The target was an HK97 gp10 family phage protein from Comamonadaceae, or possibly one domain of it: MARKLGAEAAQRAEDKANSDMPGFSERALEHIQKEMLAAGRDARVRGEDLVNSAKFAGIRPAEDRAFGPVFQKAIREGLIEPVGFAPRTKGHGTSGGRVYGWGRALA

The starting binder was this nanobody, numbered sequentially along its chain: EVQLVESGGGLVQPGRSLTLSCAASGSDIYFYPMGWYRQAPGKQRELVAAIFMAHTKYADSVKGRFTISRDNAKNSIYLQMNSLRPEDTALYYCARSEDIDGTFLYWGQGTQVTVSS

A model of the two together, with the target as the first chain:
């Protein structure tokens, strides 16, 4: 139940982000690809770093959970690969932040 | 302890180029927003250029003329200033923030750039 409600909330946040900023999902996906290509094959990049650099680049949705479906799409397309978890630098939650490595589809 | 040391300022003629350097001590600067600010007499301090991970941004007044770059091995950032104009005359500061939306918390002492015939 909680996981389904969270996924629905993330989808609504993505929908709103695309409404507020046409092309949000596409821009965010391109951003993830650019960051991974720049970081290199051996890099491990935290999800919070990818979100923060997107916001630095002007990709600023009303809610950060709007990035969730984008990360899921990036995984499906092979742009990133989940490789573990690390503590969040600004949060204190028990789940930690997801860490990503080089995706199989990157050239 | 984060310390930022600027160098490279000077007096140059209009149309010439100058490269500013900022050496940072401490943690890998790749994961922190780093930037160049400038302040001319009688004016407010303004952001000139910033860099964070794979991204850069520039003030409109310097786009196409100035380039920010980073050398991770030297833990340093640079500002290449081409086609300098008298209005670029200012005290230039290197700065680092702890987060993307926060105030830049660490500042160098500044390096003077003067563009004059």
């Amino acid at each position: 139940m909680a996981r389904k409600l969270g996924a629905e909330a993330a989808q609504r946040a993505e929908d709103k982000a695309n409404s507020d900023m046409p092309g949000f999902s596409e821009r965010a996906l391109e951003h993830i690809q650019k960051e991974m290509l720049a970081a290199g094959r051996d890099a491990r990049v935290r999800g919070e770093d990818l979100v923060n650099s997107a916001k630095f680049a002007g990709i600023r949705p009303a809610e950060d959970r709007a990035f969730g479906p984008v990360f899921q799409k990036a995984i499906r397309e092979g742009l990133i690969e989940p490789v573990g978890f690390a503590p969040r630098t600004k949060g204190h939650g028990t789940s930690g932040g997801r860490v990503y490595g080089w995706g199989r589809a990157l050239a | 302890e984060v310390q930022l040391v600027e160098s490279g300022g000077g007096l140059v003629q209009p149309g010439r180029s100058l490269t500013l350097s900022c050496a940072a001590s401490g943690s890998d600067i790749y994961f922190y927003p780093m930037g160049w600010y400038r302040q001319a007499p009688g004016k407010q301090r303004e952001l000139v250029a910033a860099i964070f991970m794979a991204h850069t941004k520039y003030a409109d007044s310097v786009k196409g003329r100035f380039t920010i770059s980073r050398d991770n091995a030297k833990n340093s950032i640079y500002l290449q200033m081409n086609s300098l104009r008298p209005e670029d005359t200012a005290l230039y500061y290197c700065a680092r923030s702890e987060d993307i939306d926060g105030t830049f918390l660490y500042w160098g002492q500044g390096t003077q750039v003067t563009v004059s015939s």

Every structure and binding outcome described here was predicted by computer, and none was measured.

The first candidate combined Tyr30Met in CDR1 with Asp99Lys in CDR3, and it ranked far below the starting design, our initial baseline. Binder Tyr30 had only grazed target Glu35, Ala38 and Ala39, and binder Asp99 had no lasting partner. Such light contacts did not explain why the nanobody could no longer be placed reliably.

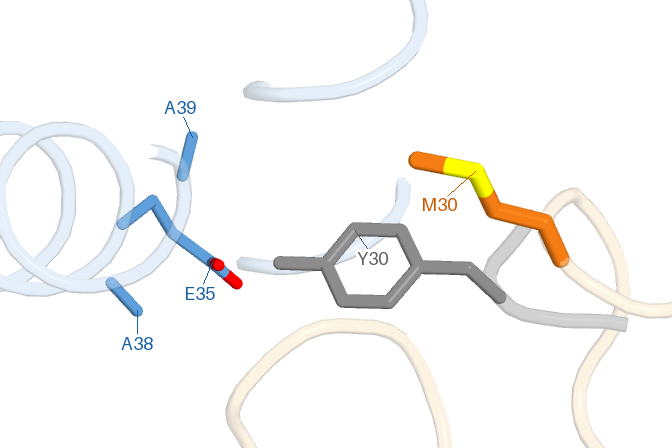
Tyr30Met is shown with the old side chain in gray, the new one in orange, and target Glu35, Ala38 and Ala39 in blue. The close-ups each come from a single predicted structure, whose polar contacts are dashed; the text follows the consensus of the predictions, so the two can differ.

Phe52Glu, in CDR2, made the modelled interaction much weaker. The phenylalanine had rested against target Asn52, Ser53 and Phe56, whereas glutamate gave no dependable binding geometry. Burying a charge beside an aromatic ring was probably too costly.

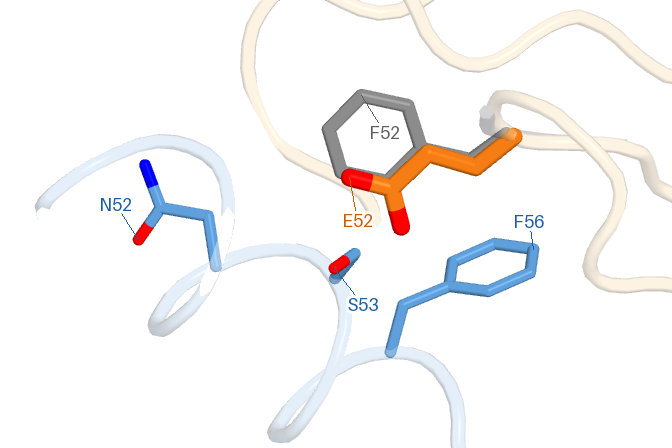
Phe52Glu is laid onto the earlier pose, beside target Asn52, Ser53 and Phe56.

Next door, Met53His also ranked far lower. Methionine had fitted against target Glu35, Asp49 and Ser53, and with histidine the pose became uncertain. A rigid, polar ring may have been a poor substitute for a flexible, nonpolar chain.

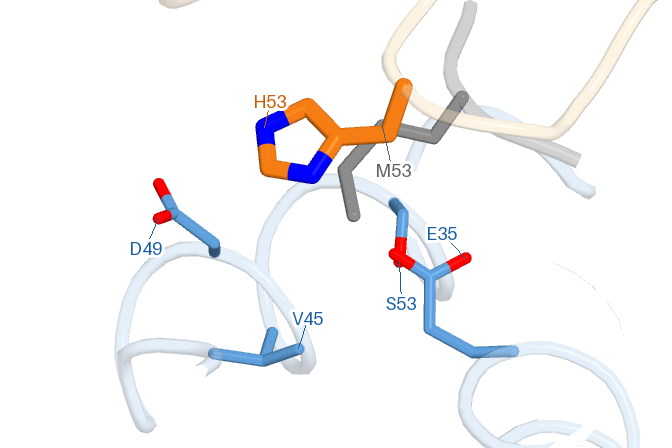
Met53His appears with target Glu35, Val45, Asp49 and Ser53.

Asp99Glu left the ranking about the same and was not kept. Neither acid held a steady contact with the target. The salt bridge from binder Asp101 to target Arg60 disappeared, at no evident cost here.

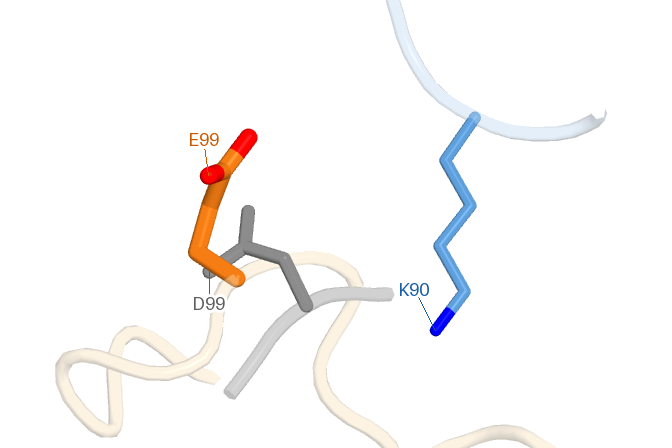
Asp99Glu is shown with target Lys90.

With Gly102Leu, in CDR3, the modelled interaction got stronger, and this became the baseline. Glycine had made no regular contact, while leucine just reached target Phe56, although binder Ala50 lost its packing on that ring. Extra nonpolar surface may have helped, or the loop may have become less floppy without glycine.

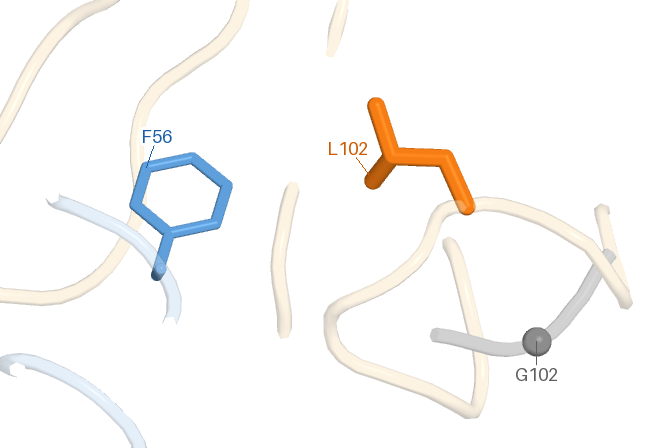
Gly102Leu is shown by target Phe56, with the old binder laid onto the new pose.

Met53Pro ranked far below the new baseline. Methionine's contacts with target Glu35, Asp49 and Ser53 gave way to an unresolved pose. Proline has little reach and restricts the backbone, and either could have disrupted CDR2.

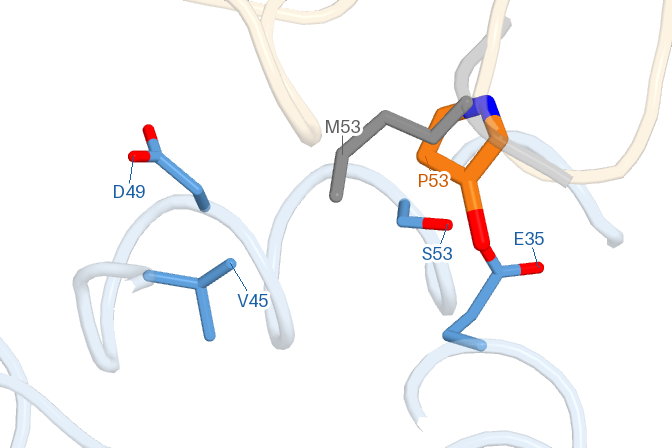
Met53Pro is drawn among target Glu35, Val45, Asp49 and Ser53.

Met53Gln likewise weakened the modelled interaction greatly. Glutamine is about as long and flexible as methionine, yet it produced no trustworthy fit against the same patch. Together with histidine and proline, this suggested that the position needed both reach and nonpolar character.

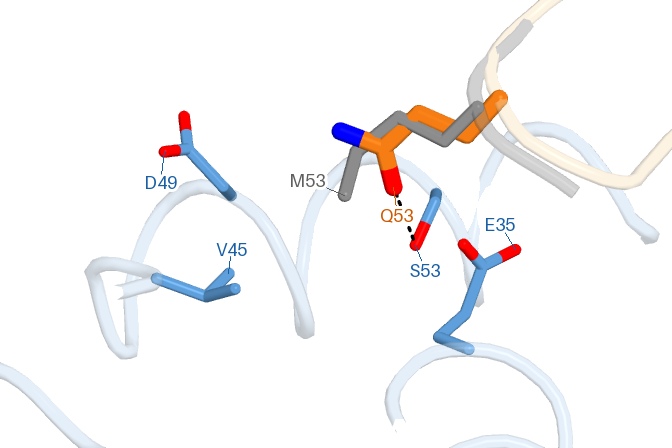
Target Glu35, Val45, Asp49 and Ser53 accompany Met53Gln.

The next candidate paired Phe31Tyr in CDR1 with Ile100Leu in CDR3, and it ranked far lower. Tyrosine kept the contact with target Asp49 and added target Arg46. Leucine still lay against target Asn52 and Lys55 and gained a backbone hydrogen bond to target Arg60. These added contacts did not account for the drop, and neither change was tested alone.

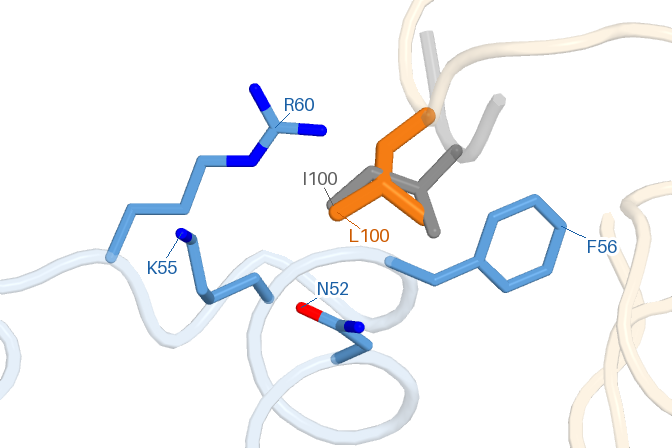
Ile100Leu appears with target Asn52, Lys55, Phe56 and Arg60.

Phe52Asp left the modelled interaction far weaker. Without the ring against target Asn52, Ser53 and Phe56, no convincing complex emerged. As with glutamate, the likely problem was a carboxylate where nonpolar packing was needed.

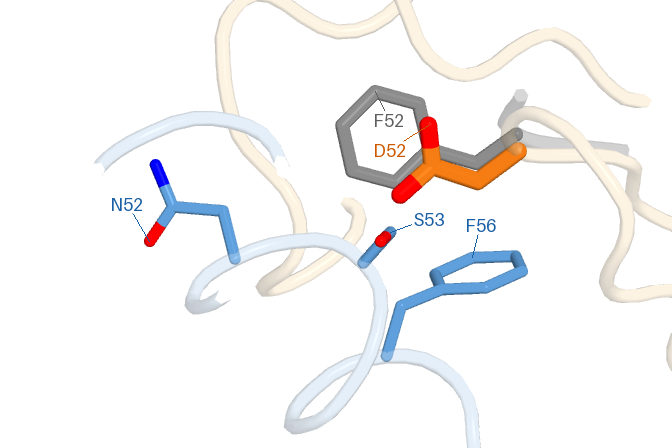
Phe52Asp is superposed on the earlier pose, with target Asn52, Ser53 and Phe56.

Ala54Gly together with Asp101Ala ranked much lower. Binder Ala54, in CDR2, had packed against target Glu35 and made a backbone hydrogen bond to it, while binder Asp101 had paired with target Arg60. Afterwards the binder's placement was unclear. A looser loop, the missing charge or both could have been responsible.

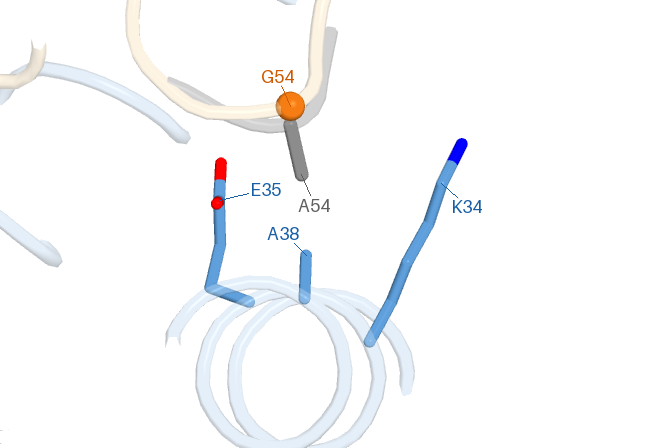
Ala54Gly is shown with target Lys34, Glu35 and Ala38.

Tyr30Arg with Ile100Val came out roughly level, so the baseline stayed. Arginine gave up tyrosine's faint contacts with the target. Valine kept target Asn52 but traded target Lys55 for Phe56, which binder Ala50 also touched again. The ring at binder position 30 therefore seemed dispensable, at least in this pairing.

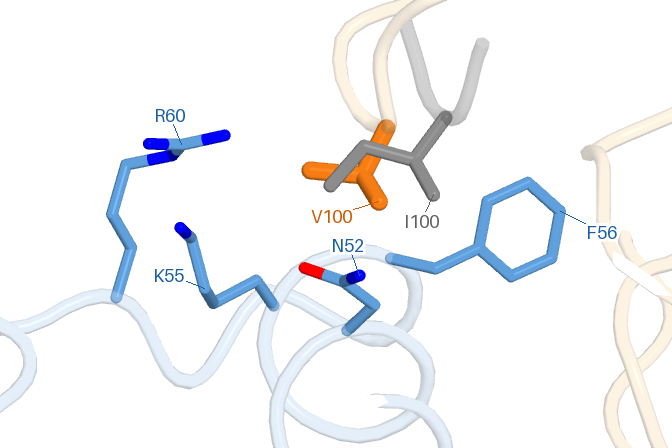
Ile100Val is drawn with target Asn52, Lys55, Phe56 and Arg60.

Ile51Met, in CDR2, made no real difference to the modelled interaction and was set aside. Both side chains merely brushed target Phe56, and new packing between that ring and binder Ile100 brought no clear benefit.

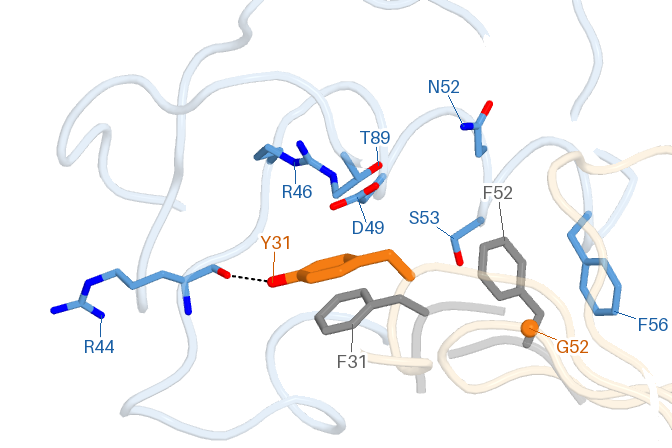
Ile51Met appears beside target Phe56.

A candidate carrying Phe31Tyr and Phe52Gly ranked far lower. The original rings had met target Asp49 and the patch around target Phe56, respectively, and the variant had no reliable pose. Losing the whole side chain at binder position 52 plausibly left a gap, though the tyrosine may also have contributed.

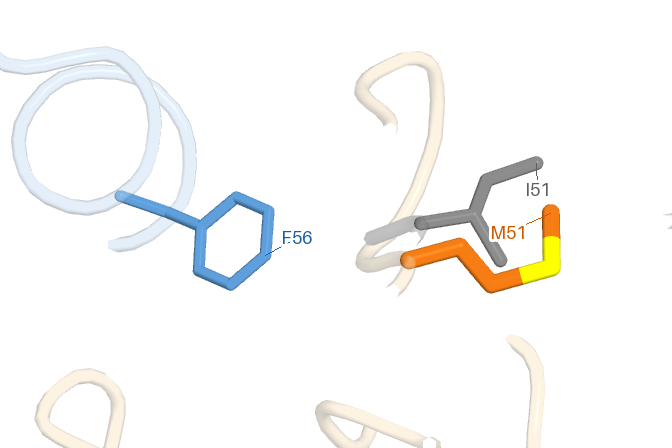
Phe31Tyr and Phe52Gly are shown with target Arg44, Arg46, Asp49, Asn52, Ser53, Phe56 and Thr89.

His55Tyr in CDR2, combined with Ile100Leu, strengthened the modelled interaction, and both changes joined the baseline. Tyrosine gave up histidine's hydrogen bonds to target His31 and Glu35 but stayed against target His31, Phe56 and Ala57. Binder Leu100 kept target Asn52 and Lys55 and added His92, while binder Leu102 settled onto target Phe56. Better packing may have outweighed the lost hydrogen bonds, but the credit could not be divided. Since Leu100 was acceptable here, suspicion for its earlier poor showing shifted toward Phe31Tyr.

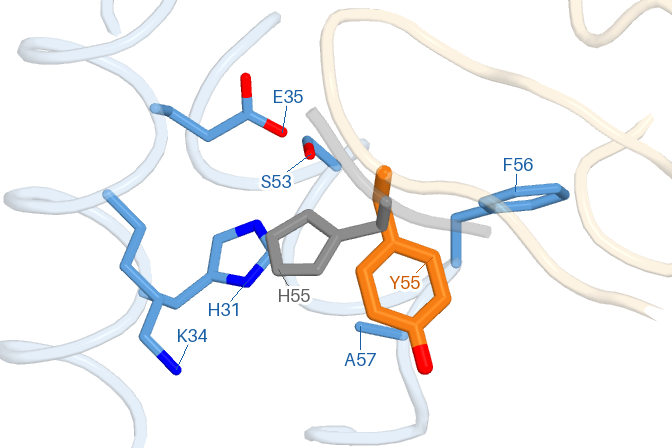
His55Tyr is drawn with target His31, Lys34, Glu35, Ser53, Phe56 and Ala57.

Ala54His plus Asp101Glu fell far below that baseline. Histidine hydrogen-bonded to target Glu35, replacing alanine's backbone bond, and pressed against target Ala38 and Ala39. Glutamate preserved the salt bridge to target Arg60. The contacts offered no clear explanation, though either larger side chain might have strained the fit.

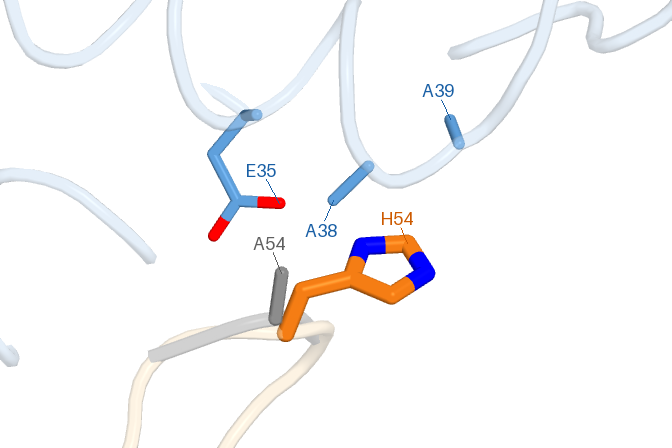
Ala54His appears with target Glu35, Ala38 and Ala39.

With Asp101Trp the modelled interaction got weaker. The salt bridge to target Arg60 became a glancing touch, and binder Pro33 and Leu102 lost their packing on target Phe56. Binder Phe31 gained contact with target Asp49, and binder Tyr55 reached target Lys34 and hydrogen-bonded to target His31, but apparently this did not compensate.

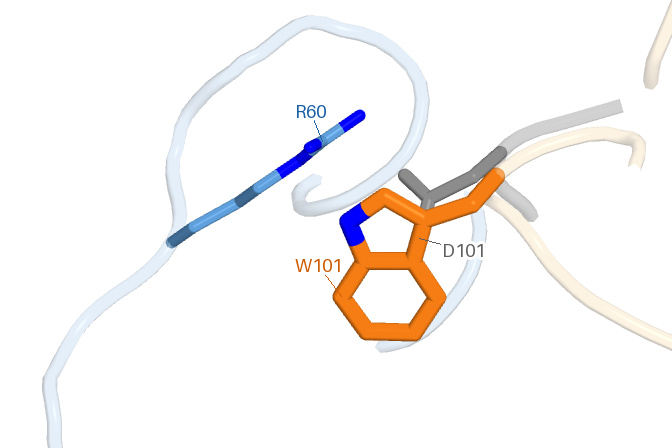
Asp101Trp is shown with target Arg60.

Tyr32Lys in CDR1, together with Phe52Leu, ranked higher, and both were kept. Binder position 32 exchanged a faint contact with target His92 for one with Gly91. Leucine let go of target Asn52 but held Ser53 and Phe56, while binder Phe31 and Ala50 regained target Asp49 and Phe56, respectively. Neither change was isolated, but a smaller nonpolar side chain evidently could serve at binder position 52, perhaps by letting its neighbors move closer.

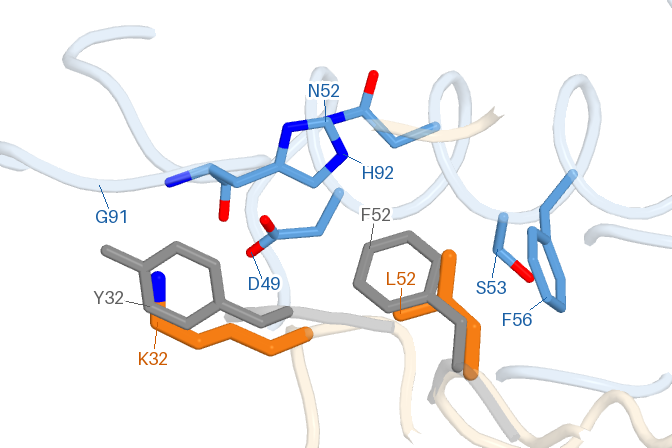
Phe52Leu and Tyr32Lys are drawn with target Asp49, Asn52, Ser53, Phe56, Gly91 and His92.

That candidate was the best overall, ranking far above the start with a confidently predicted interface. It carried Tyr32Lys, Phe52Leu, His55Tyr, Ile100Leu and Gly102Leu: EVQLVESGGGLVQPGRSLTLSCAASGSDIYFKPMGWYRQAPGKQRELVAAILMAYTKYADSVKGRFTISRDNAKNSIYLQMNSLRPEDTALYYCARSEDLDLTFLYWGQGTQVTVSS

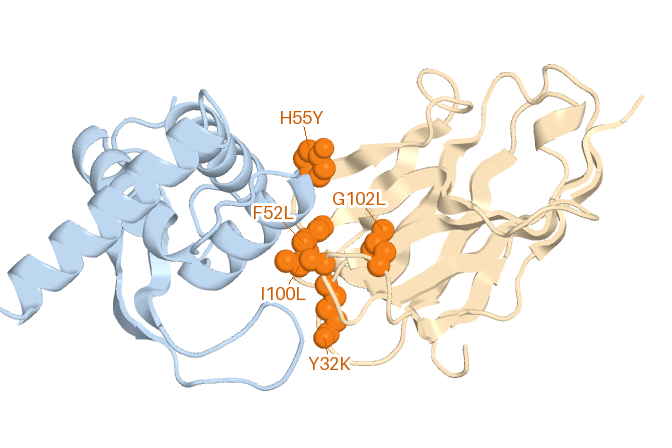
The whole final complex shows the target in pale blue, the binder in pale orange, and side chains that differ from the start as orange spheres.

So what did this target want? The predictions favored nonpolar packing around target Phe56, supplied by binder Pro33, Ala50, Leu52, Tyr55 and Leu102, with binder Lys57 both lying against that residue and hydrogen-bonding to its backbone. In CDR2 they favored a substantial hydrophobic side chain at 52, methionine at 53, probably a small alanine at 54, and a ring at 55. Around that core, the preferred binder set Phe31 against target Asp49, an aliphatic residue at 100 against target Asn52 and Lys55, and Asp101 opposite target Arg60.

The predictions argued against acids at binder position 52, histidine, proline or glutamine at 53, and tryptophan at 101. Tyrosine at 31, glycine at 52, and glycine or histidine at 54 also looked risky, although they appeared only in pairs of changes. Added contacts alone did not guarantee a higher rank, and the favored candidates all preserved the nonpolar core of CDR2 while adjusting the packing around target Phe56.